How does a small protein grip a surface that mixes acidic groups with oily ones? This site on a DUF7674 domain-containing protein from Nocardioides presents glutamates and aspartates alongside aromatic and aliphatic side chains and a few arginines. A binder must cover the nonpolar patches without burying charges that have no partner.

Target sequence: MSDEYQAFIDAVLEAAPEVGDALRAQGEDTAPDLEIPVLWLGLVGRAVATCLPRMSPDVASRVFGTVEHHLAHGSESMSTAVATGFLESVAGAVSADRLAPDLLAGVLGPESRAYIDAWDQFTLGRSSLEGS

Starting binder, an 82-residue miniprotein: MKKKKLKERKIRFFSGGKFYLVTFRLPAEVNFRELFSAVRAYLPDIDINKPNSEKIWEKFQRKIAKRFPDAQIEIEEEDDDD

Structure prediction before any mutation:
Amino acid sequence: MSDEYQAFIDAVLEAAPEVGDALRAQGEDTAPDLEIPVLWLGLVGRAVATCLPRMSPDVASRVFGTVEHHLAHGSESMSTAVATGFLESVAGAVSADRLAPDLLAGVLGPESRAYIDAWDQFTLGRSSLEGS
Amino acid sequence: MKKKKLKERKIRFFSGGKFYLVTFRLPAEVNFRELFSAVRAYLPDIDINKPNSEKIWEKFQRKIAKRFPDAQIEIEEEDDDD
């Protein structure tokens, strides 16, 4: 249901309004793009990755807690969009040296970490987050 | 006009009950992992919005061109004459 995407971004922006500024700086809208929702969540992940170094621990915990909640408890399509869109995007920022591995490792919930570890093993043959 | 050669990879994806052959052509220095992930995110979106696939394809192309100006992507639905 489209309400899940709206609930996700509303929670993220409530915790971290600066993510909205980062999305707009990328040329994106803060409203979910229901024509390309998985790709849109990837763009949200990219925006979050740019903000994360300056987030307080409490703000980061709330953002990634929202990510973890929708990954673990969302509909099948929402869980897939969070994993393939959002989580692969933030993992991409780490492997591209735009985000420190220990910073991401320190905020991920258990399902989110398990997904990224599996993705890293598949694409890199190693964890991008170990060494943090 | 000839550039340094592009490296080509062909990867077969299964999405929404269909097989797609995706051809990636990119310079060796371009980060393939992020481009691969973007294509993975796009394929489920095609399946969701079948009636508007041409419009969705154009939107996808614009976003990819902005992020990866030196990459070429071709997506072909494979003929599956079942």

All structures here are computed, so every effect on binding is a prediction and not a measurement. Each step applies one or more swaps to the binder's best version so far, the incumbent.

## Step 1: position 55

Lys55, on the binder's second helix, forms a salt bridge with target Glu35. Should K55R be considered a downgrade in predicted binding?

No, it is essentially a lateral move, and the incumbent stays. Arginine keeps the bridge, and binder Ser37 gains a contact with target Glu88. Either positive side chain seems to serve.

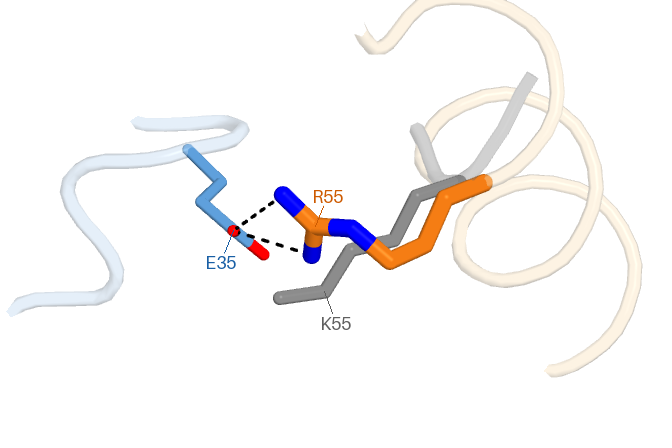
K55R beside target Glu35, with the old side chain gray, the new one orange and target residues blue. Throughout, dashed lines are the polar contacts of just the one model drawn; the text goes by what most predictions agree on, which may be fewer bonds.

## Step 2: positions 33, 36, 40 and 56

On the binder's first helix, Arg33 pairs with target Asp120, hydrogen-bonds to Ser95, Thr123 and the Ala91 backbone, and touches Leu124. Binder Phe36 rests against target Trp119 and Phe122, while Arg40 pairs with target Glu88 and lies against Trp119. On the second helix, Ile56 touches target Glu35. Does R33Q/F36Y/R40F/I56V improve predicted binding?

No, it declines sharply, leaving no dependable model of the complex. Phenylalanine at 40 offers Glu88 no polar partner, a possible cause, but no swap is isolated.

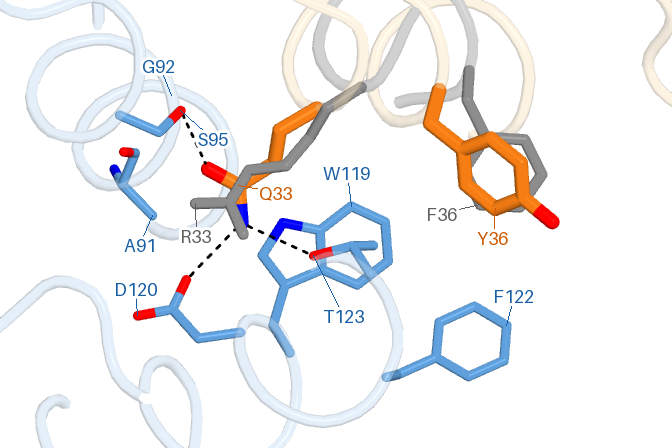
R33Q and F36Y near target Ser95, Trp119, Asp120, Phe122 and Thr123.

## Step 3: positions 31, 34, 40 and 56

Binder Asn31, in a loop, grazes target Ala96, and first-helix Glu34 touches target Gly92 and pairs with Arg98. N31D/E34D/R40K/I56M changes both, along with Arg40's link to target Glu88 and Ile56's contact with target Glu35. Is this variant expected to hold on as well as the incumbent?

No, far less well, and its placement is uncertain. The shorter aspartate might miss Arg98, or lysine might fit poorly between Glu88 and Trp119.

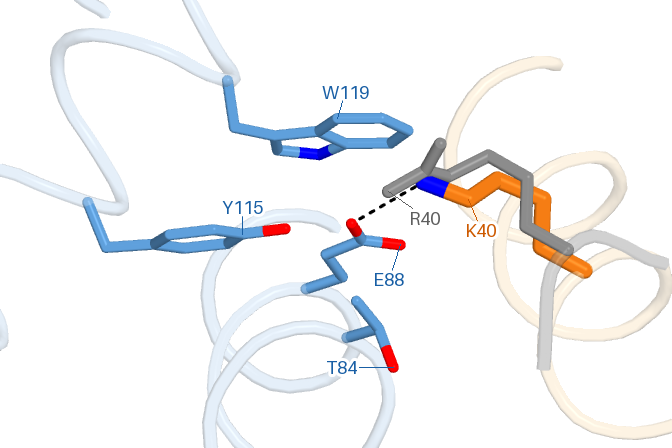
R40K among target Thr84, Glu88, Tyr115 and Trp119.

## Step 4: positions 36 and 37

Binder Phe36 covers target Trp119 and Phe122, and neighboring Ser37 hydrogen-bonds to target Glu88. Does F36A/S37G cost any predicted binding?

Yes, a great deal, and no reliable arrangement emerges. Shrinking both residues may leave the aromatic patch uncovered, though their effects cannot be separated.

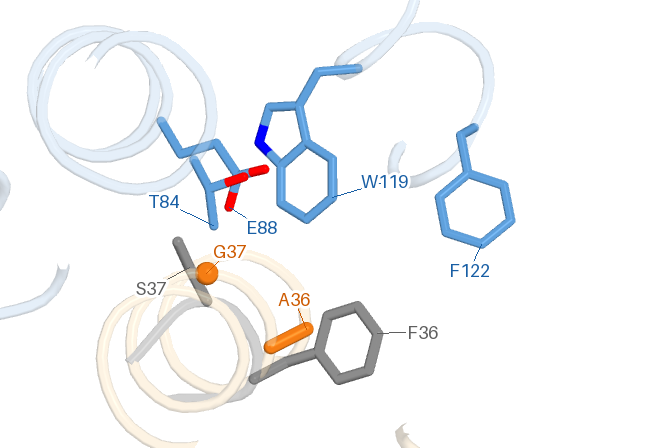
F36A/S37G laid onto the earlier design's pose, near target Thr84, Glu88, Trp119 and Phe122.

## Step 5: positions 33 and 49

Binder Arg33 reaches target Ser95, Asp120 and Thr123, while Asn49, on the first helix, hydrogen-bonds to the backbone of target Glu35. Is R33T/N49L predicted to be a poorer binder than the incumbent?

Yes, much poorer, with no trustworthy fit. Threonine is probably too short to span arginine's partners, and leucine's side chain cannot hydrogen-bond. Either could matter.

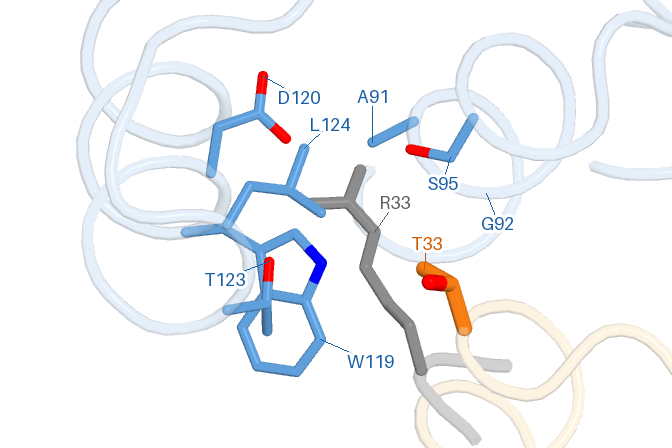
R33T near target Ala91, Ser95, Asp120, Thr123 and Leu124.

## Step 6: positions 33 and 40

Binder Arg33 and Arg40 form salt bridges with target Asp120 and Glu88, respectively. Is R33Q/R40H a predicted downgrade?

No, it is an upgrade and becomes the incumbent. Gln33 hydrogen-bonds to target Ser95, Asp120 and Thr123 and lies against Trp119 and Leu124. His40 hydrogen-bonds to target Glu88 while nestling against Thr84 and Trp119. Binder Asn31 gains hydrogen bonds to target Ser95, Phe36 reaches target Thr123, and Arg67 is no longer close to the like-charged target Arg98.

Compact polar groups may suit this surface better than long charged ones, although neither swap earns the credit alone. R33Q also appeared in step 2, so its effect evidently depends on its companions.

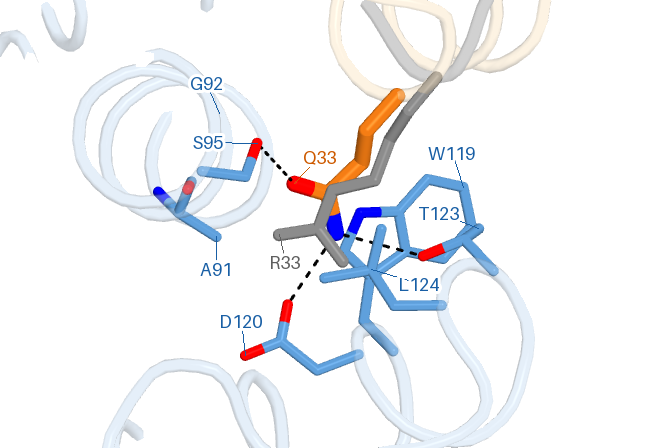
R33Q near target Ser95, Trp119, Asp120, Thr123 and Leu124.

## Step 7: position 37

Binder Ser37 still hydrogen-bonds to target Glu88. Compared with the new incumbent, does S37L improve predicted binding?

No, it drops steeply, and the binder finds no convincing position. Leucine probably crowds this spot, pressing an oily group against the carboxylate.

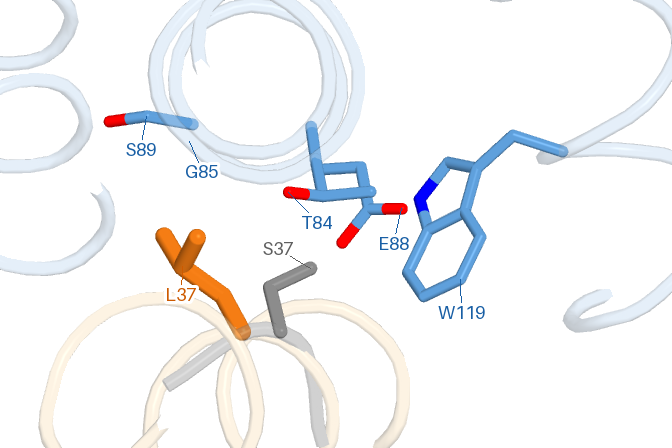
S37L near target Thr84, Gly85, Glu88, Ser89 and Trp119.

## Step 8: position 63

Lys63, on the binder's second helix, pairs with target Glu28 and lies along Ile36 and Leu43. Is K63W expected to hold on as well as before?

No, it holds on far less well, with no credible complex modelled. Lysine supplies a slim hydrocarbon stem and a charged tip, whereas tryptophan removes the charge and may be too broad.

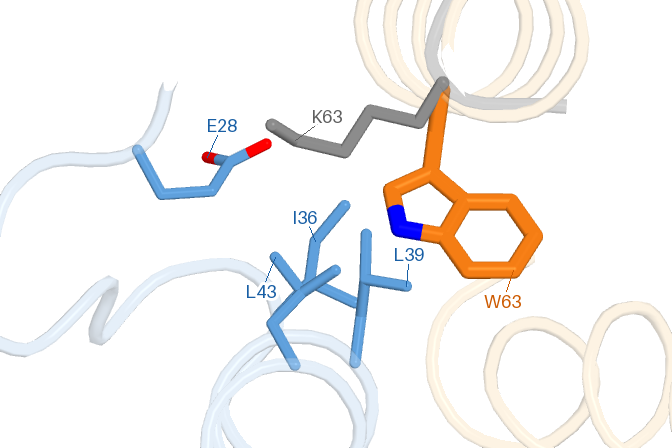
K63W among target Glu28, Ile36, Leu39 and Leu43.

## Step 9: positions 37 and 66

Binder Ser37 bonds to target Glu88, and second-helix Lys66 only brushes target Gln26 and Gly27. Does S37Y/K66E cost anything in predicted binding?

Yes, the loss is large, and the docking is unresolved. Crowding at 37 would agree with the leucine result, but the new negative charge near target Glu28 could contribute.

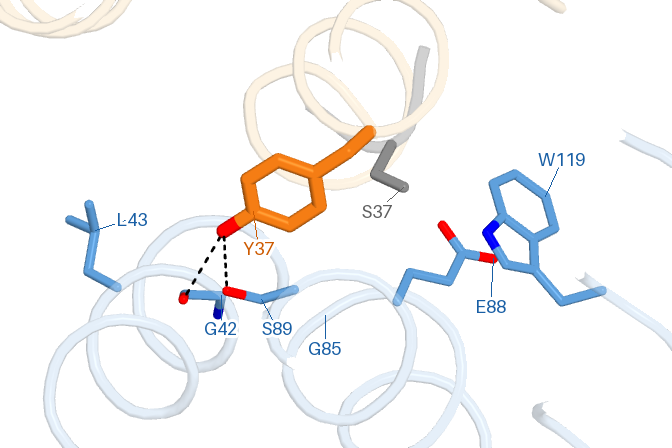
S37Y near target Leu43, Gly85, Glu88, Ser89 and Trp119.

## Step 10: positions 33, 36, 38 and 49

On the binder's first helix, Gln33 bonds to target Ser95, Asp120 and Thr123, and Phe36 covers target Trp119, Phe122 and Thr123. Binder Ala38 skims target Leu39, and Asn49 holds the target's Glu35 backbone. Is Q33R/F36A/A38S/N49I predicted to be a poorer binder?

Yes, far poorer, with no settled placement. Arg33 was workable at the start, so lost bulk at 36 or lost hydrogen bonding at 49 seems the likelier cause.

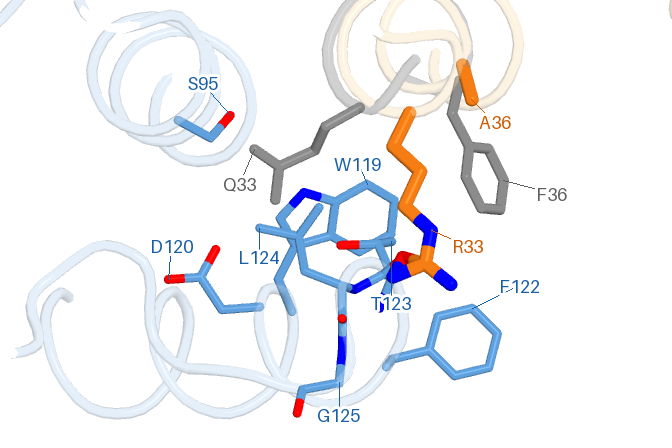
Q33R and F36A near target Ser95, Trp119, Asp120, Phe122 and Thr123.

## Step 11: positions 55 and 66

Binder Lys55 lies against target Glu35 and forms a salt bridge with it, while Lys66 lightly touches target Gln26 and Gly27. Should K55E/K66Q count as a predicted downgrade?

Yes, a severe one, and the modelled complex is unreliable. Glutamate at 55 would turn attraction into repulsion, which fits the tolerance for arginine there, though K66Q may share the blame.

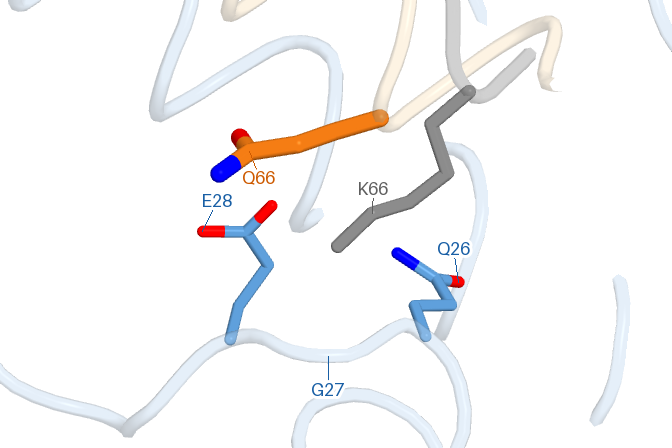
K66Q beside target Gln26, Gly27 and Glu28.

## Step 12: position 34

Binder Glu34 sits against target Gly92 and pairs with Arg98. Does E34M improve predicted binding?

No, it falls sharply, leaving the binder's position in doubt. Methionine has similar reach but no charge, suggesting that the salt bridge matters.

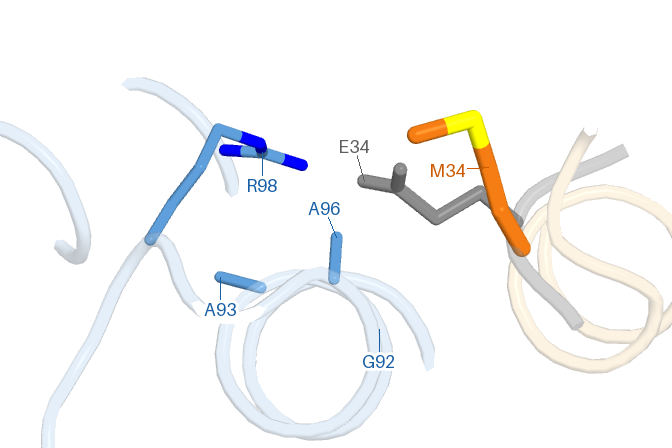
E34M laid onto the earlier design's pose, near target Gly92, Ala93, Ala96 and Arg98.

## Step 13: positions 40 and 49

Binder His40 fits against target Thr84 and Trp119 and bonds to Glu88, while Asn49 bonds to the target's Glu35 backbone. Is H40Y/N49T expected to hold on as well as the incumbent?

No, much less well, and no clear binding mode appears. Both replacements can hydrogen-bond, but tyrosine may overshoot its partner and threonine may fall short.

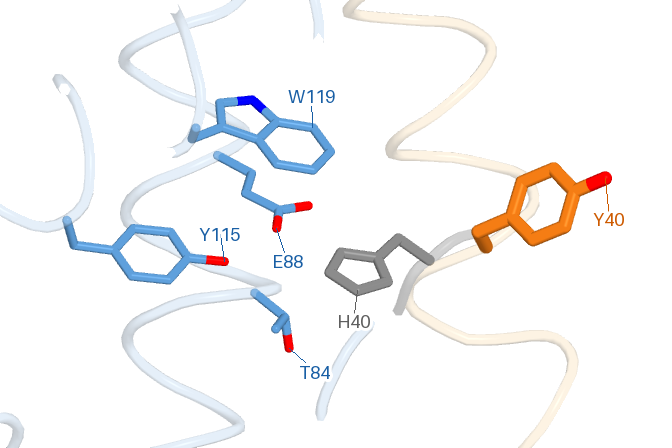
H40Y among target Thr84, Glu88, Tyr115 and Trp119.

## Step 14: positions 36 and 59

Binder Phe36 contacts target Trp119, Phe122 and Thr123. Lys59, on the second helix, pairs with target Asp33 and Glu35 and leans on Ile36. Does F36L/K59R cost any predicted binding?

Yes, a lot, with no dependable structure to inspect. Both swaps preserve chemical class, so shape may be responsible, whether leucine's branching or arginine's wider tip.

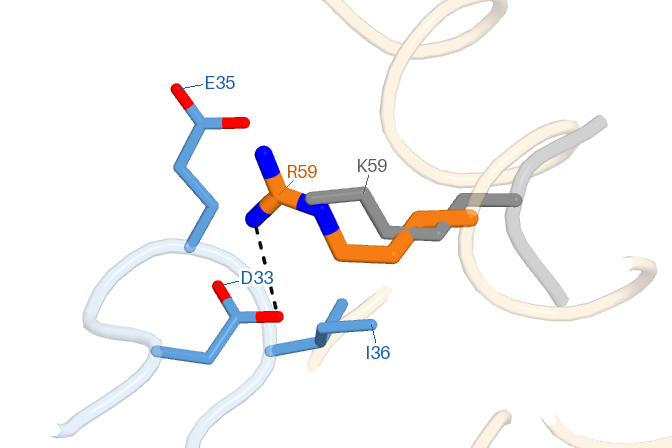
K59R beside target Asp33, Glu35 and Ile36.

## Step 15: position 47

Asp47, on the binder's first helix, makes no lasting contact with the target. Is D47S predicted to be a poorer binder?

No, it is a better one and becomes the incumbent. Ser47 makes no lasting contact either, and binder Lys55 and Ile56 lose packing against target Glu35 and Ile36, respectively. The contacts do not explain the gain. Removing negative charge near an acidic target might help.

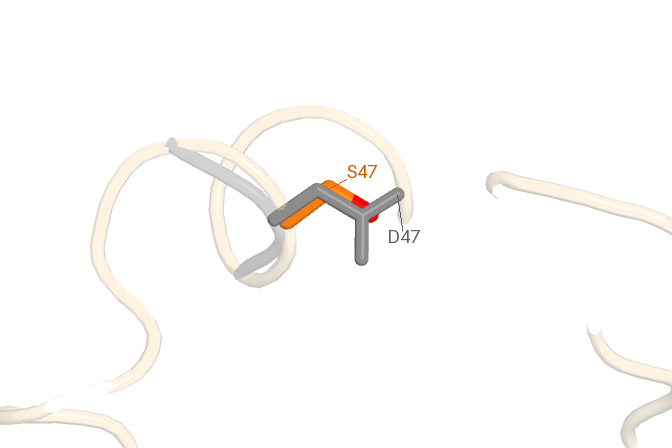
D47S, with no target residue close enough to be drawn.

## Step 16: positions 12, 25, 36 and 37

Binder Arg12 and Arg25, on the first and second strands, have no steady target partners. Phe36 covers target Trp119, Phe122 and Thr123, and Ser37 bonds to target Glu88. Is R12K/R25Y/F36M/S37G a predicted downgrade?

No, it is an upgrade and takes over as the incumbent. Met36 keeps contact with target Trp119 and Thr123, and Gly37 just grazes target Thr84, Glu88 and Trp119. Lys12 brushes target Phe122, while Tyr25 stays clear. The binder's first strand now joins in, with Ile11 against target Phe122 and Phe13 against Trp119 and Phe122.

Flexible methionine may make room for the strand while retaining the coverage that alanine lacked in step 4, but no swap is isolated. Ser37's hydrogen bond appears dispensable here, pointing to bulk as the trouble with leucine and tyrosine at 37.

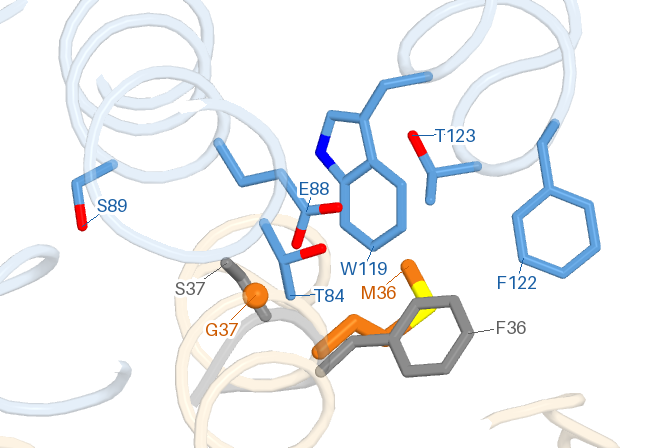
F36M and S37G near target Thr84, Glu88, Trp119, Phe122 and Thr123.

## The resulting design

The best design overall carries R12K/R25Y/R33Q/F36M/S37G/R40H/D47S. It is predicted to bind far better than the starting design, and its interface is modelled with confidence.

Final binder: MKKKKLKERKIKFFSGGKFYLVTFYLPAEVNFQELMGAVHAYLPDISINKPNSEKIWEKFQRKIAKRFPDAQIEIEEEDDDD

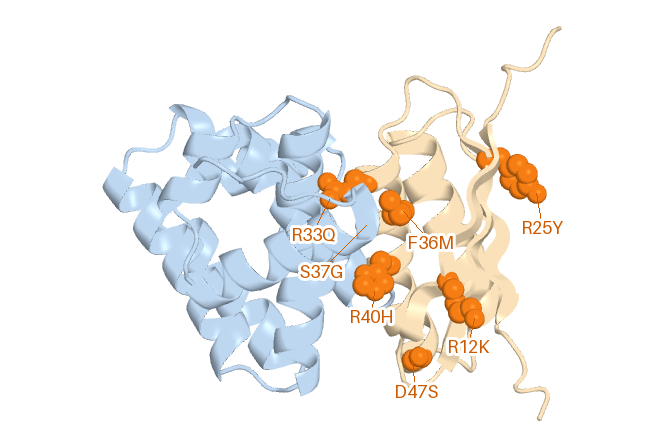
The whole final complex, with the target pale blue, the binder pale orange and side chains that differ from the start as orange spheres.

## What this target wants

The predictions favor nonpolar cover over target Trp119 and Phe122, shared by binder Ile11, Phe13 and Met36, with a very small residue at 37. Around that patch they favor well-fitted polar groups: Gln33 for target Ser95, Asp120 and Thr123, His40 for target Glu88, and Asn31 for target Ser95.

Binder Ala41, Pro44 and Phe60 cover the target's Val38 and Leu39 patch, while Asp45 and Asn49 hydrogen-bond to nearby target backbone. The models also favor complementary charges: binder Glu34 facing target Arg98, lysine or arginine at 55 and lysine at 59 facing target Glu35, and Lys63 facing target Glu28.

Single swaps argue against leucine at 37 and against trading the charge at 34 or 63 for a hydrophobic group. Combined swaps caution, less firmly, against alanine at 36, tyrosine at 37, phenylalanine or tyrosine at 40, replacing Asn49, and a negative charge at 55.